# Antibody replacements at the surface of a plant RRM domain

The target is an RNA recognition motif (RRM) domain of polypyrimidine tract-binding protein homolog 3 from Arabidopsis thaliana. The binder is an antibody Fv, with residues numbered sequentially along VH and VL rather than by an antibody scheme.

Target sequence: NRILLVTIHHMLYPITVDVLHQVFSPYGFVEKLVTFQKSAGFQALIQYQVQQCAASARTALQGRNIYDGCCQLDIQFSNLEELQVNYNND

Starting design: VH: EVQLVESGGGLVQPGGSLRLSCAASGFTSDLYLTHWVRQAPGKGLEWVARILPALGRTRYADSVKGRFTISADTSKNTAYLQMNSLRAEDTAVYYCARRIIIEDPNSREIVYWGQGTLVTVSS VL: DIQMTQSPSSLSASVGDRVTITCRASQDLLWLGKNLLAWYQQKPGKAPKLLIYWADTLESGVPSRFSGSGSGTDFTLTISSLQPEDFATYYCQQIYDTPRTFGQGTKVEIK

This is the structural model for those sequences.
């Protein structure tokens, strides 16, 4: 799957779309990136152009803190095939 | 100005325990990380542990995991290193060091260091 | 764990010499546009002192004769004109991940 569901744990600082783009861009072209705040925490859906890039990103980034001691990445593959505009309401 | 002072070092037998303290003064921020770094006589620097007191998150070097516990009392502006099951190879000068993270969260360097406290583990 | 290799282990130099110390990491240290590597100076009996962070950024109060360069895995500390107070041991440290590993140190001695 080419879409990642990212949950950020232990937030001490807000994490912006720009920061997430910087974190995930080295692994391939990011087609769509949406963020949302839910009861489960701060989350993002990140769509790569190619599934292999999403897999590489997850392998490299899983469990990593974006900042020192905080903002830990928890990355899962999404069941979604394509992000839609209406999905941002989640 | 800003100061970190370690205490609690000394001579201890193998298998024994010591508790080191790191008292901070002159700091006004509650967003910081405290590290312990040790240096065996004539040897290089070895990172031991760190704590982020704001979130209670800790990490340890493999060489001390399970034997050492880092903690903090933010009301006393003091960090601690509880060292159990001490071994001869734990003999070192132990430095506490602090990173303040107020302005740049991606700034990870260690800026402030104490002068160290000597721990000798010997029969 | 990220391994840090410094070269040389020691060197002898005279006042006024240009000194170069290298540090190599076992993996890329680039994160959020910064190379997460620091350089420290340590004199006998004293705590280390931060010289450079983000591989190339000089800490406040550090003389401009110190500079850092490099990216990815290969880094260099340069002292452009060695002064008597610069005879010390220098350490690199990766600040990318825990454990925050140090290089083994480079001792700079009077020739």
């Amino acid at each position: 799957n080419r879409i990642l569901l990212v949950t950020i744990h232990h937030m001490l600082y807000p994490i912006t779309v720009d920061v997430l783009h910087q974190v995930f861009s080295p692994y391939g072209f990011v087609e769509k990136l949406v963020t949302f705040q839910k009861s489960a925490g701060f989350q993002a859906l990140i769509q790569y152009q190619v599934q292999q890039c999403a897999a590489s990103a997850r392998t490299a980034l899983q469990g990593r803190n974006i900042y020192d001691g905080c903002c830990q990445l928890d990355i899962q593959f999404s069941n979604l095939e394509e992000l839609q505009v209406n999905y941002n309401n989640d | 100005e800003v100061q970190l002072v370690e205490s609690g070092g000394g001579l201890v037998q193998p298998g024994g325990s010591l508790r080191l303290s790191c008292a901070a003064s002159g700091f006004t921020s509650d967003l910081y990380l405290t590290h312990w770094v040790r240096q065996a006589p004539g040897k290089g620097l070895e990172w031991v542990a760190r704590i982020l007191p704001a979130l209670g998150r800790t990490r340890y070097a493999d060489s001390v995991k399970g034997r050492f516990t880092i903690s903090a009392d933010t009301s006393k502006n003091t960090a601690y290193l509880q060292m159990n099951s001490l071994r001869a190879e734990d003999t070192a000068v132990y430095y506490c060091a602090r990173r303040i993270i107020i302005e740049d969260p991606n700034s990870r360097e260690i800026v402030y260091w104490g002068q160290g406290t000597l721990v000798t583990v010997s029969s | 764990d990220i391994q840090m290799t410094q070269s040389p282990s020691s060197l002898s130099a005279s006042v006024g010499d240009r000194v170069t110390i290298t540090c190599r990491a076992s993996q890329d240290l680039l994160w959020l546009g910064k190379n997460l590597l620091a350089w420290y100076q340590q004199k006998p009996g004293k705590a280390p002192k931060l010289l450079i962070y983000w591989a190339d950024t000089l800490e406040s109060g550090v003389p401009s004769r110190f500079s850092g360069s490099g990216s990815g895995t290969d880094f260099t500390l340069t002292i452009s004109s060695l002064q008597p107070e610069d005879f010390a041991t220098y350490y690199c440290q990766q600040i990318y991940d825990t454990p925050r590993t140090f290089g083994q140190g480079t001792k700079v001695e009077i020739k």

The site on the target consists mainly of two loops, H10 to Y13 and R64 to C70, together with helical V19, Q22, V23 and L61 and the strand residue Q72. All structures and outcomes here are model predictions, untested by experiment. Each design is compared with the working design, the best so far, which is initially the starting Fv.

## VH R57G

Judged against the working design, VH R57G has a far looser predicted hold on the target. In CDR-H2, the arginine lies against target H10 and G69 and hydrogen-bonds to N65, Q72 and the G69 backbone. Glycine keeps none of these contacts. The pose shifts, separating VH L31 from target L12 and VL W31 from target R64, which suggests that the arginine helps position the whole Fv.

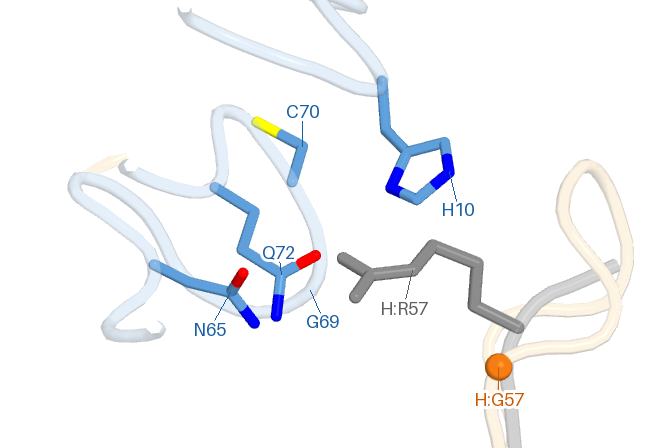
VH R57G near target H10, N65, G69, C70 and Q72, with the old side chain gray, the new one orange and target residues blue. Only one of the repeated predictions is pictured each time, with dashes for its possible hydrogen bonds; a bond that most other predictions lack is treated as absent in the text.

## VL Y96W

With VL Y96W, predicted affinity stays about level with the working design. Tyrosine and tryptophan both rest against target R64 from CDR-L3, although VH L31 loses touch with target L12 in the variant. Either aromatic face can plausibly accommodate an arginine. Tyrosine is kept.

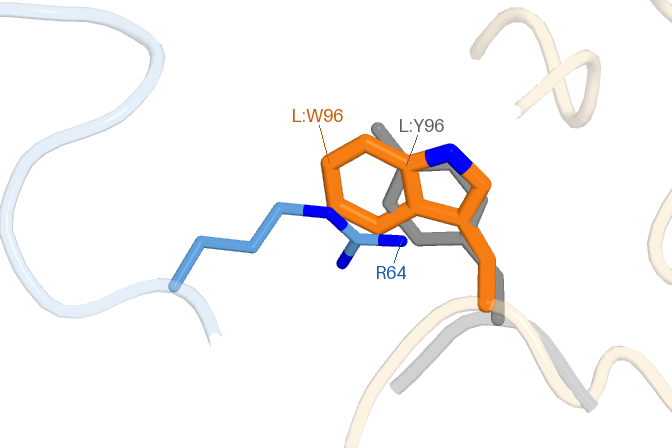
VL Y96W beside target R64.

## VL W31S

The replacement VL W31S brings a large decline in predicted binding. This CDR-L1 tryptophan covers target V23, L61, R64 and I66 and hydrogen-bonds to the I66 backbone. With serine, no reliable pose emerges. A small polar side chain presumably leaves this mostly hydrophobic patch uncovered.

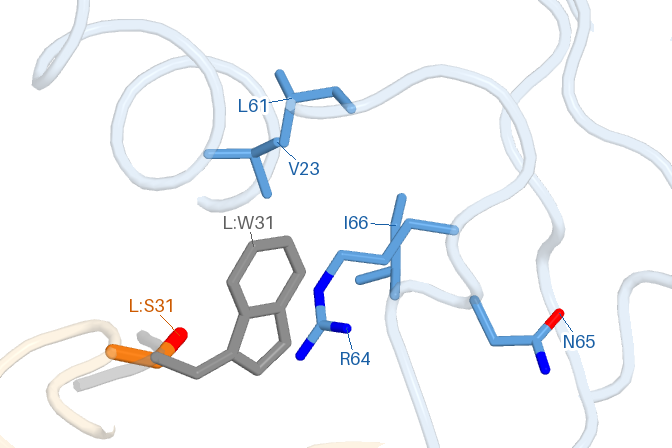
VL W31S laid onto the earlier pose, with target V23, L61, R64, N65 and I66.

## VH R57F

VH R57F is predicted to perform far worse than the working design, and the Fv cannot be placed with confidence. Phenylalanine offers bulk but cannot make the arginine's hydrogen bonds to target N65, Q72 and G69. Together with glycine, it suggests that this position needs polar reach as well as size.

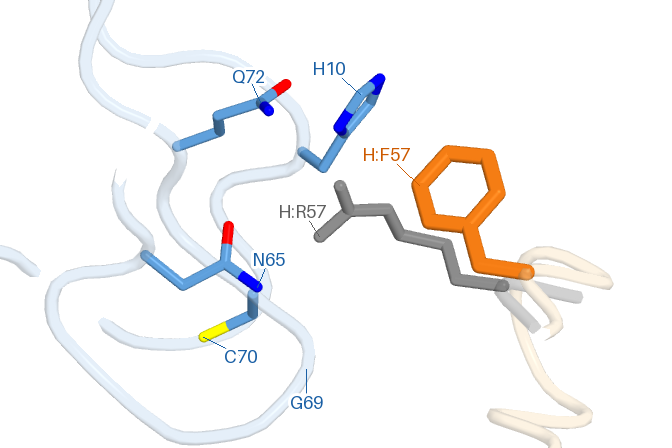
VH R57F near target H10, N65, G69, C70 and Q72.

## VL W31L

The modelled hold of VL W31L is far looser than that of the working design, and its pose is uncertain. Leucine suits target V23, L61 and I66 chemically, but lacks the broad indole ring and its hydrogen-bond donor. Hydrophobicity alone therefore appears insufficient, although neither serine nor leucine separates the value of shape from that of the bond to I66.

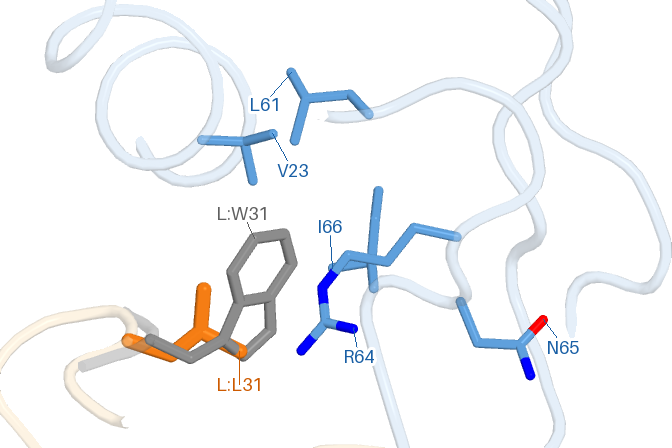
VL W31L laid onto the earlier pose, with target V23, L61, R64, N65 and I66.

## VL D97Y

Predicted affinity is greatly diminished by VL D97Y. The CDR-L3 aspartate only grazes target R64, yet tyrosine leaves the complex without a dependable pose. So slight a contact does not explain the result; lost charge complementarity or a disturbed loop are possibilities.

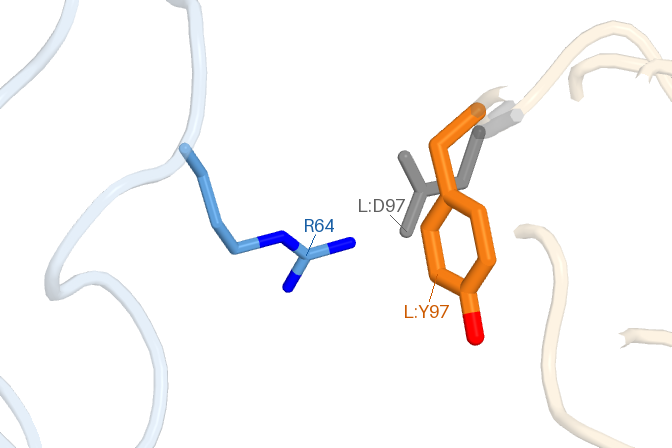
VL D97Y beside target R64.

## VL R100K

Making the replacement VL R100K improves predicted binding. Lysine preserves the salt bridge from CDR-L3 to target D68, and elsewhere VL L32 gains contact with target V23. The more compact charged group may let the light chain settle closer to the helix, but that link is an inference. This variant becomes the working design.

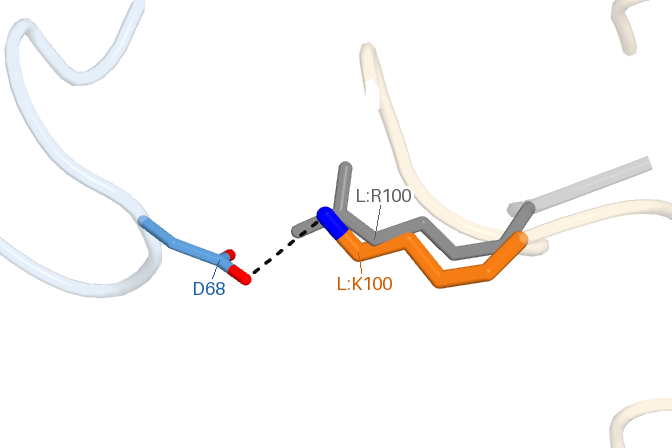
VL R100K beside target D68.

## VH L31F

Against the target, VH L31F is expected to perform worse than the working design. Both side chains touch target L12 from CDR-H1, so the ring gains no new partner, while VL L32 loses its contact with target V23. A rigid, bulky group here may unsettle the fit across the interface.

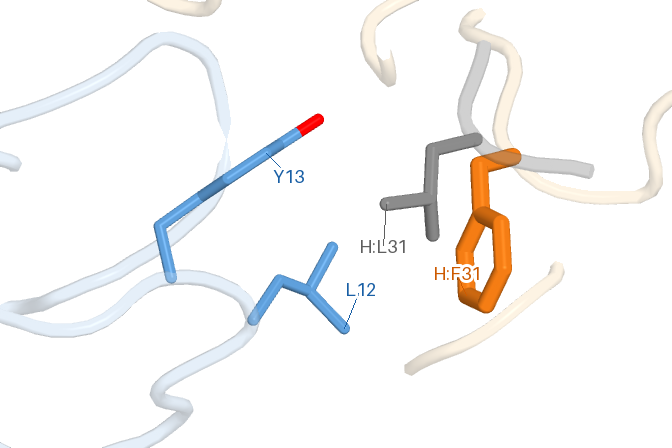
VH L31F near target L12 and Y13.

## VH L52K

Relative to the working design, VH L52K has a far looser computed hold. The CDR-H2 leucine sits against target L12 and G69, and lysine yields no trustworthy pose. Although target D68 is nearby, the result suggests that this space between the two target loops accepts a nonpolar side chain more readily than a charge.

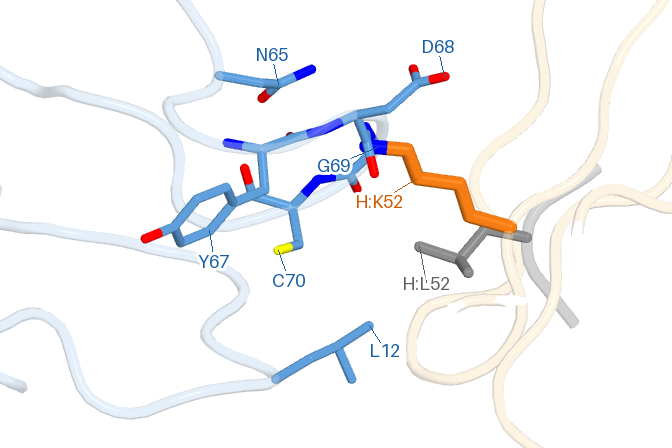
VH L52K laid onto the earlier pose, with target L12, N65, Y67, D68, G69 and C70.

## VH L31K

Predicted affinity rises above that of the working design with VH L31K. Leucine touches only target L12, whereas lysine also reaches Y13. Its long, flexible hydrocarbon stem can plausibly lie along both while leaving the charge in solvent, which phenylalanine's ring could not imitate. The working design now carries VH L31K and VL R100K.

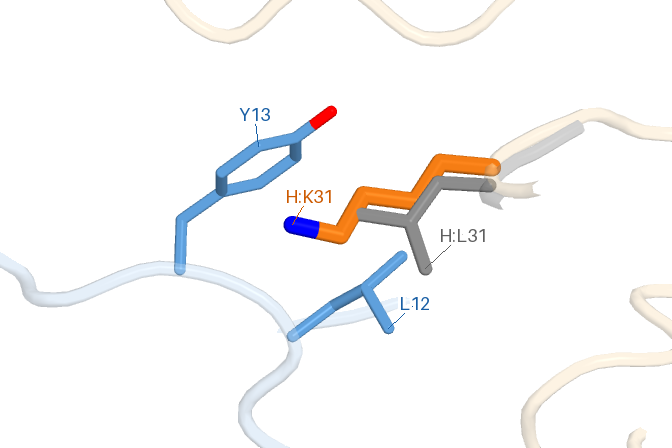
VH L31K near target L12 and Y13.

## VH D104N

The replacement VH D104N leaves predicted binding essentially unchanged. Neither residue makes lasting contact with the target from this CDR-H3 position, so removing the charge appears to matter little. Aspartate stays.

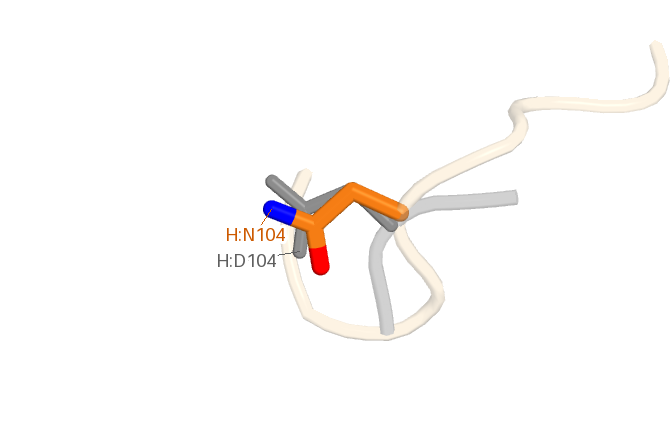
VH D104N, with no target residue close enough to be drawn.

## VL Y96T

VL Y96T performs worse than the working design in the predictions. The tyrosine rests against target R64 and by now also hydrogen-bonds to it through its own backbone; threonine loses both interactions. VH K31 also leaves target L12, and VH E103 leaves Y67. New contacts from VH R50, L55 and R57 to target D68, C70 and G69, respectively, do not compensate. Since tryptophan is tolerated, a large aromatic face seems to be what matters.

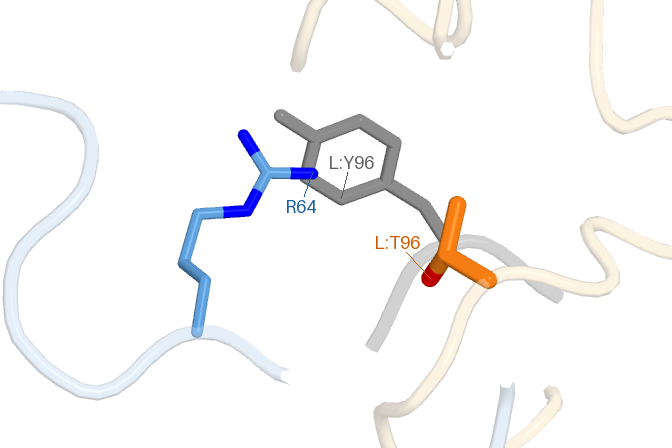
VL Y96T beside target R64.

## VL L32V

Judged against the working design, VL L32V has a looser predicted hold. The CDR-L1 leucine spans target Q22 and V23, but the shorter valine reaches only Q22. VH K31 loses target L12, VH R99 its salt bridge to D68, and VH I101 its backbone hydrogen bond to Y13. In exchange, VH R50, A54 and L55 meet target D68, L12 and C70, respectively. Leucine's extra length probably helps keep the Fv seated against the helix.

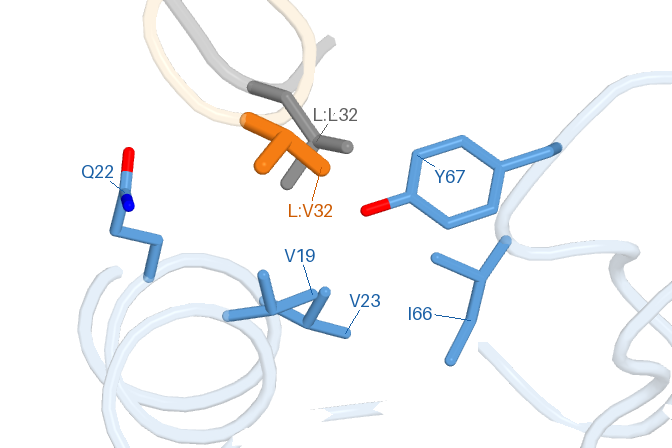
VL L32V near target V19, Q22, V23, I66 and Y67.

## VH A54G

Expected affinity falls below that of the working design with VH A54G. Alanine just brushes target L12 from CDR-H2, and glycine has no persistent contact. That small loss hardly explains the decline, although glycine may also make the loop more flexible.

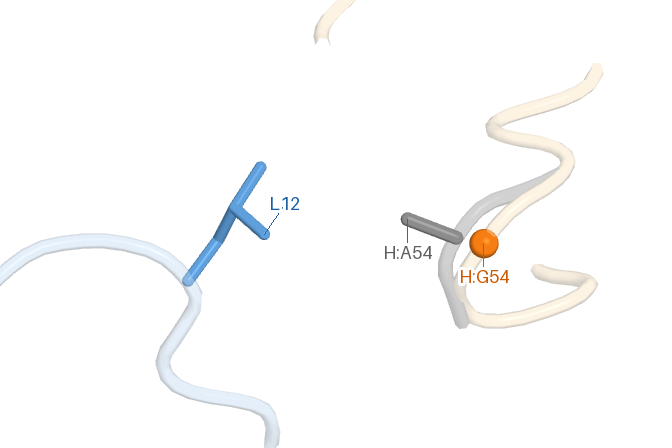
VH A54G beside target L12.

## VL N35E

Introducing VL N35E produces no clear change in predicted binding. Neither asparagine nor glutamate engages the target consistently from this CDR-L1 position, so the added charge apparently finds no partner there. Asparagine is retained.

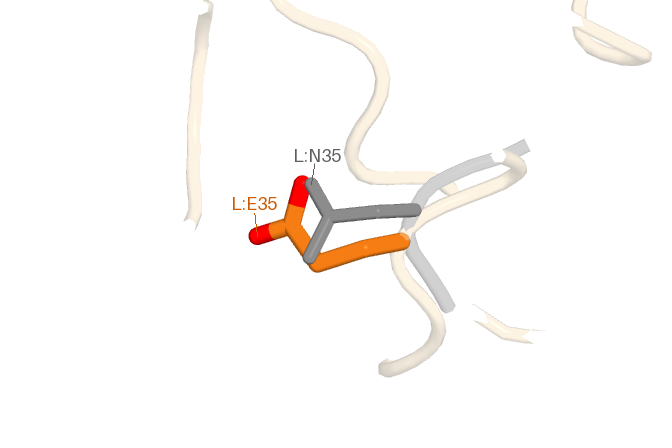
VL N35E, with no target residue close enough to be drawn.

## The final design

The best design overall combines VL R100K and VH L31K. It is predicted to bind far better than the starting Fv, and its interface is modelled with confidence.

Final design: VH: EVQLVESGGGLVQPGGSLRLSCAASGFTSDKYLTHWVRQAPGKGLEWVARILPALGRTRYADSVKGRFTISADTSKNTAYLQMNSLRAEDTAVYYCARRIIIEDPNSREIVYWGQGTLVTVSS VL: DIQMTQSPSSLSASVGDRVTITCRASQDLLWLGKNLLAWYQQKPGKAPKLLIYWADTLESGVPSRFSGSGSGTDFTLTISSLQPEDFATYYCQQIYDTPKTFGQGTKVEIK

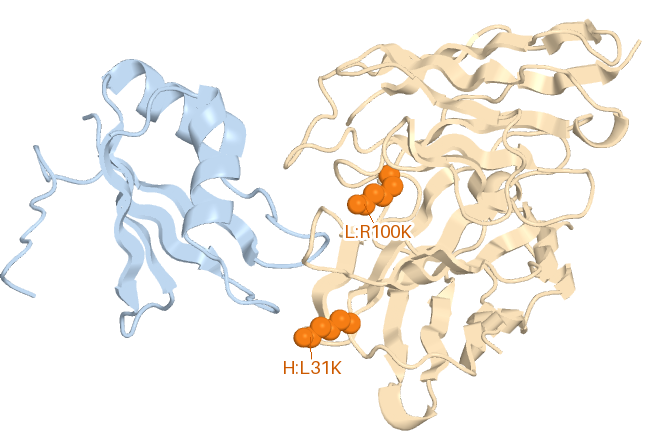
The whole final complex, with the target pale blue, the binder pale orange and side chains that differ from the start as orange spheres.

## What the target wants from a binder

The predictions favor two anchors: tryptophan at VL 31, covering the patch around target V23, L61, R64 and I66, and arginine at VH 57, hydrogen-bonding to target N65, G69 and Q72. Around them, they favor a large aromatic at VL 96 against target R64, leucine at VL 32 against Q22 and V23, and leucine at VH 52 beside G69.

Lysine is preferred at VL 100, where it pairs with target D68, and at VH 31, where it lies along target L12 and Y13. In the final model, VH R99 also pairs with D68, and VH I101 and E103 meet Y13, though none of these three binder positions is varied.

The predictions argue against shrinking the anchors or removing their hydrogen-bonding groups, shortening VL 32 or VL 96, and placing lysine at VH 52 or phenylalanine at VH 31. Light contact does not guarantee freedom: VL 97 is better left as aspartate than tyrosine, and VH 54 as alanine than glycine. VH 104 and VL 35, which lie clear of the target, tolerate the replacements tried without predicted gain.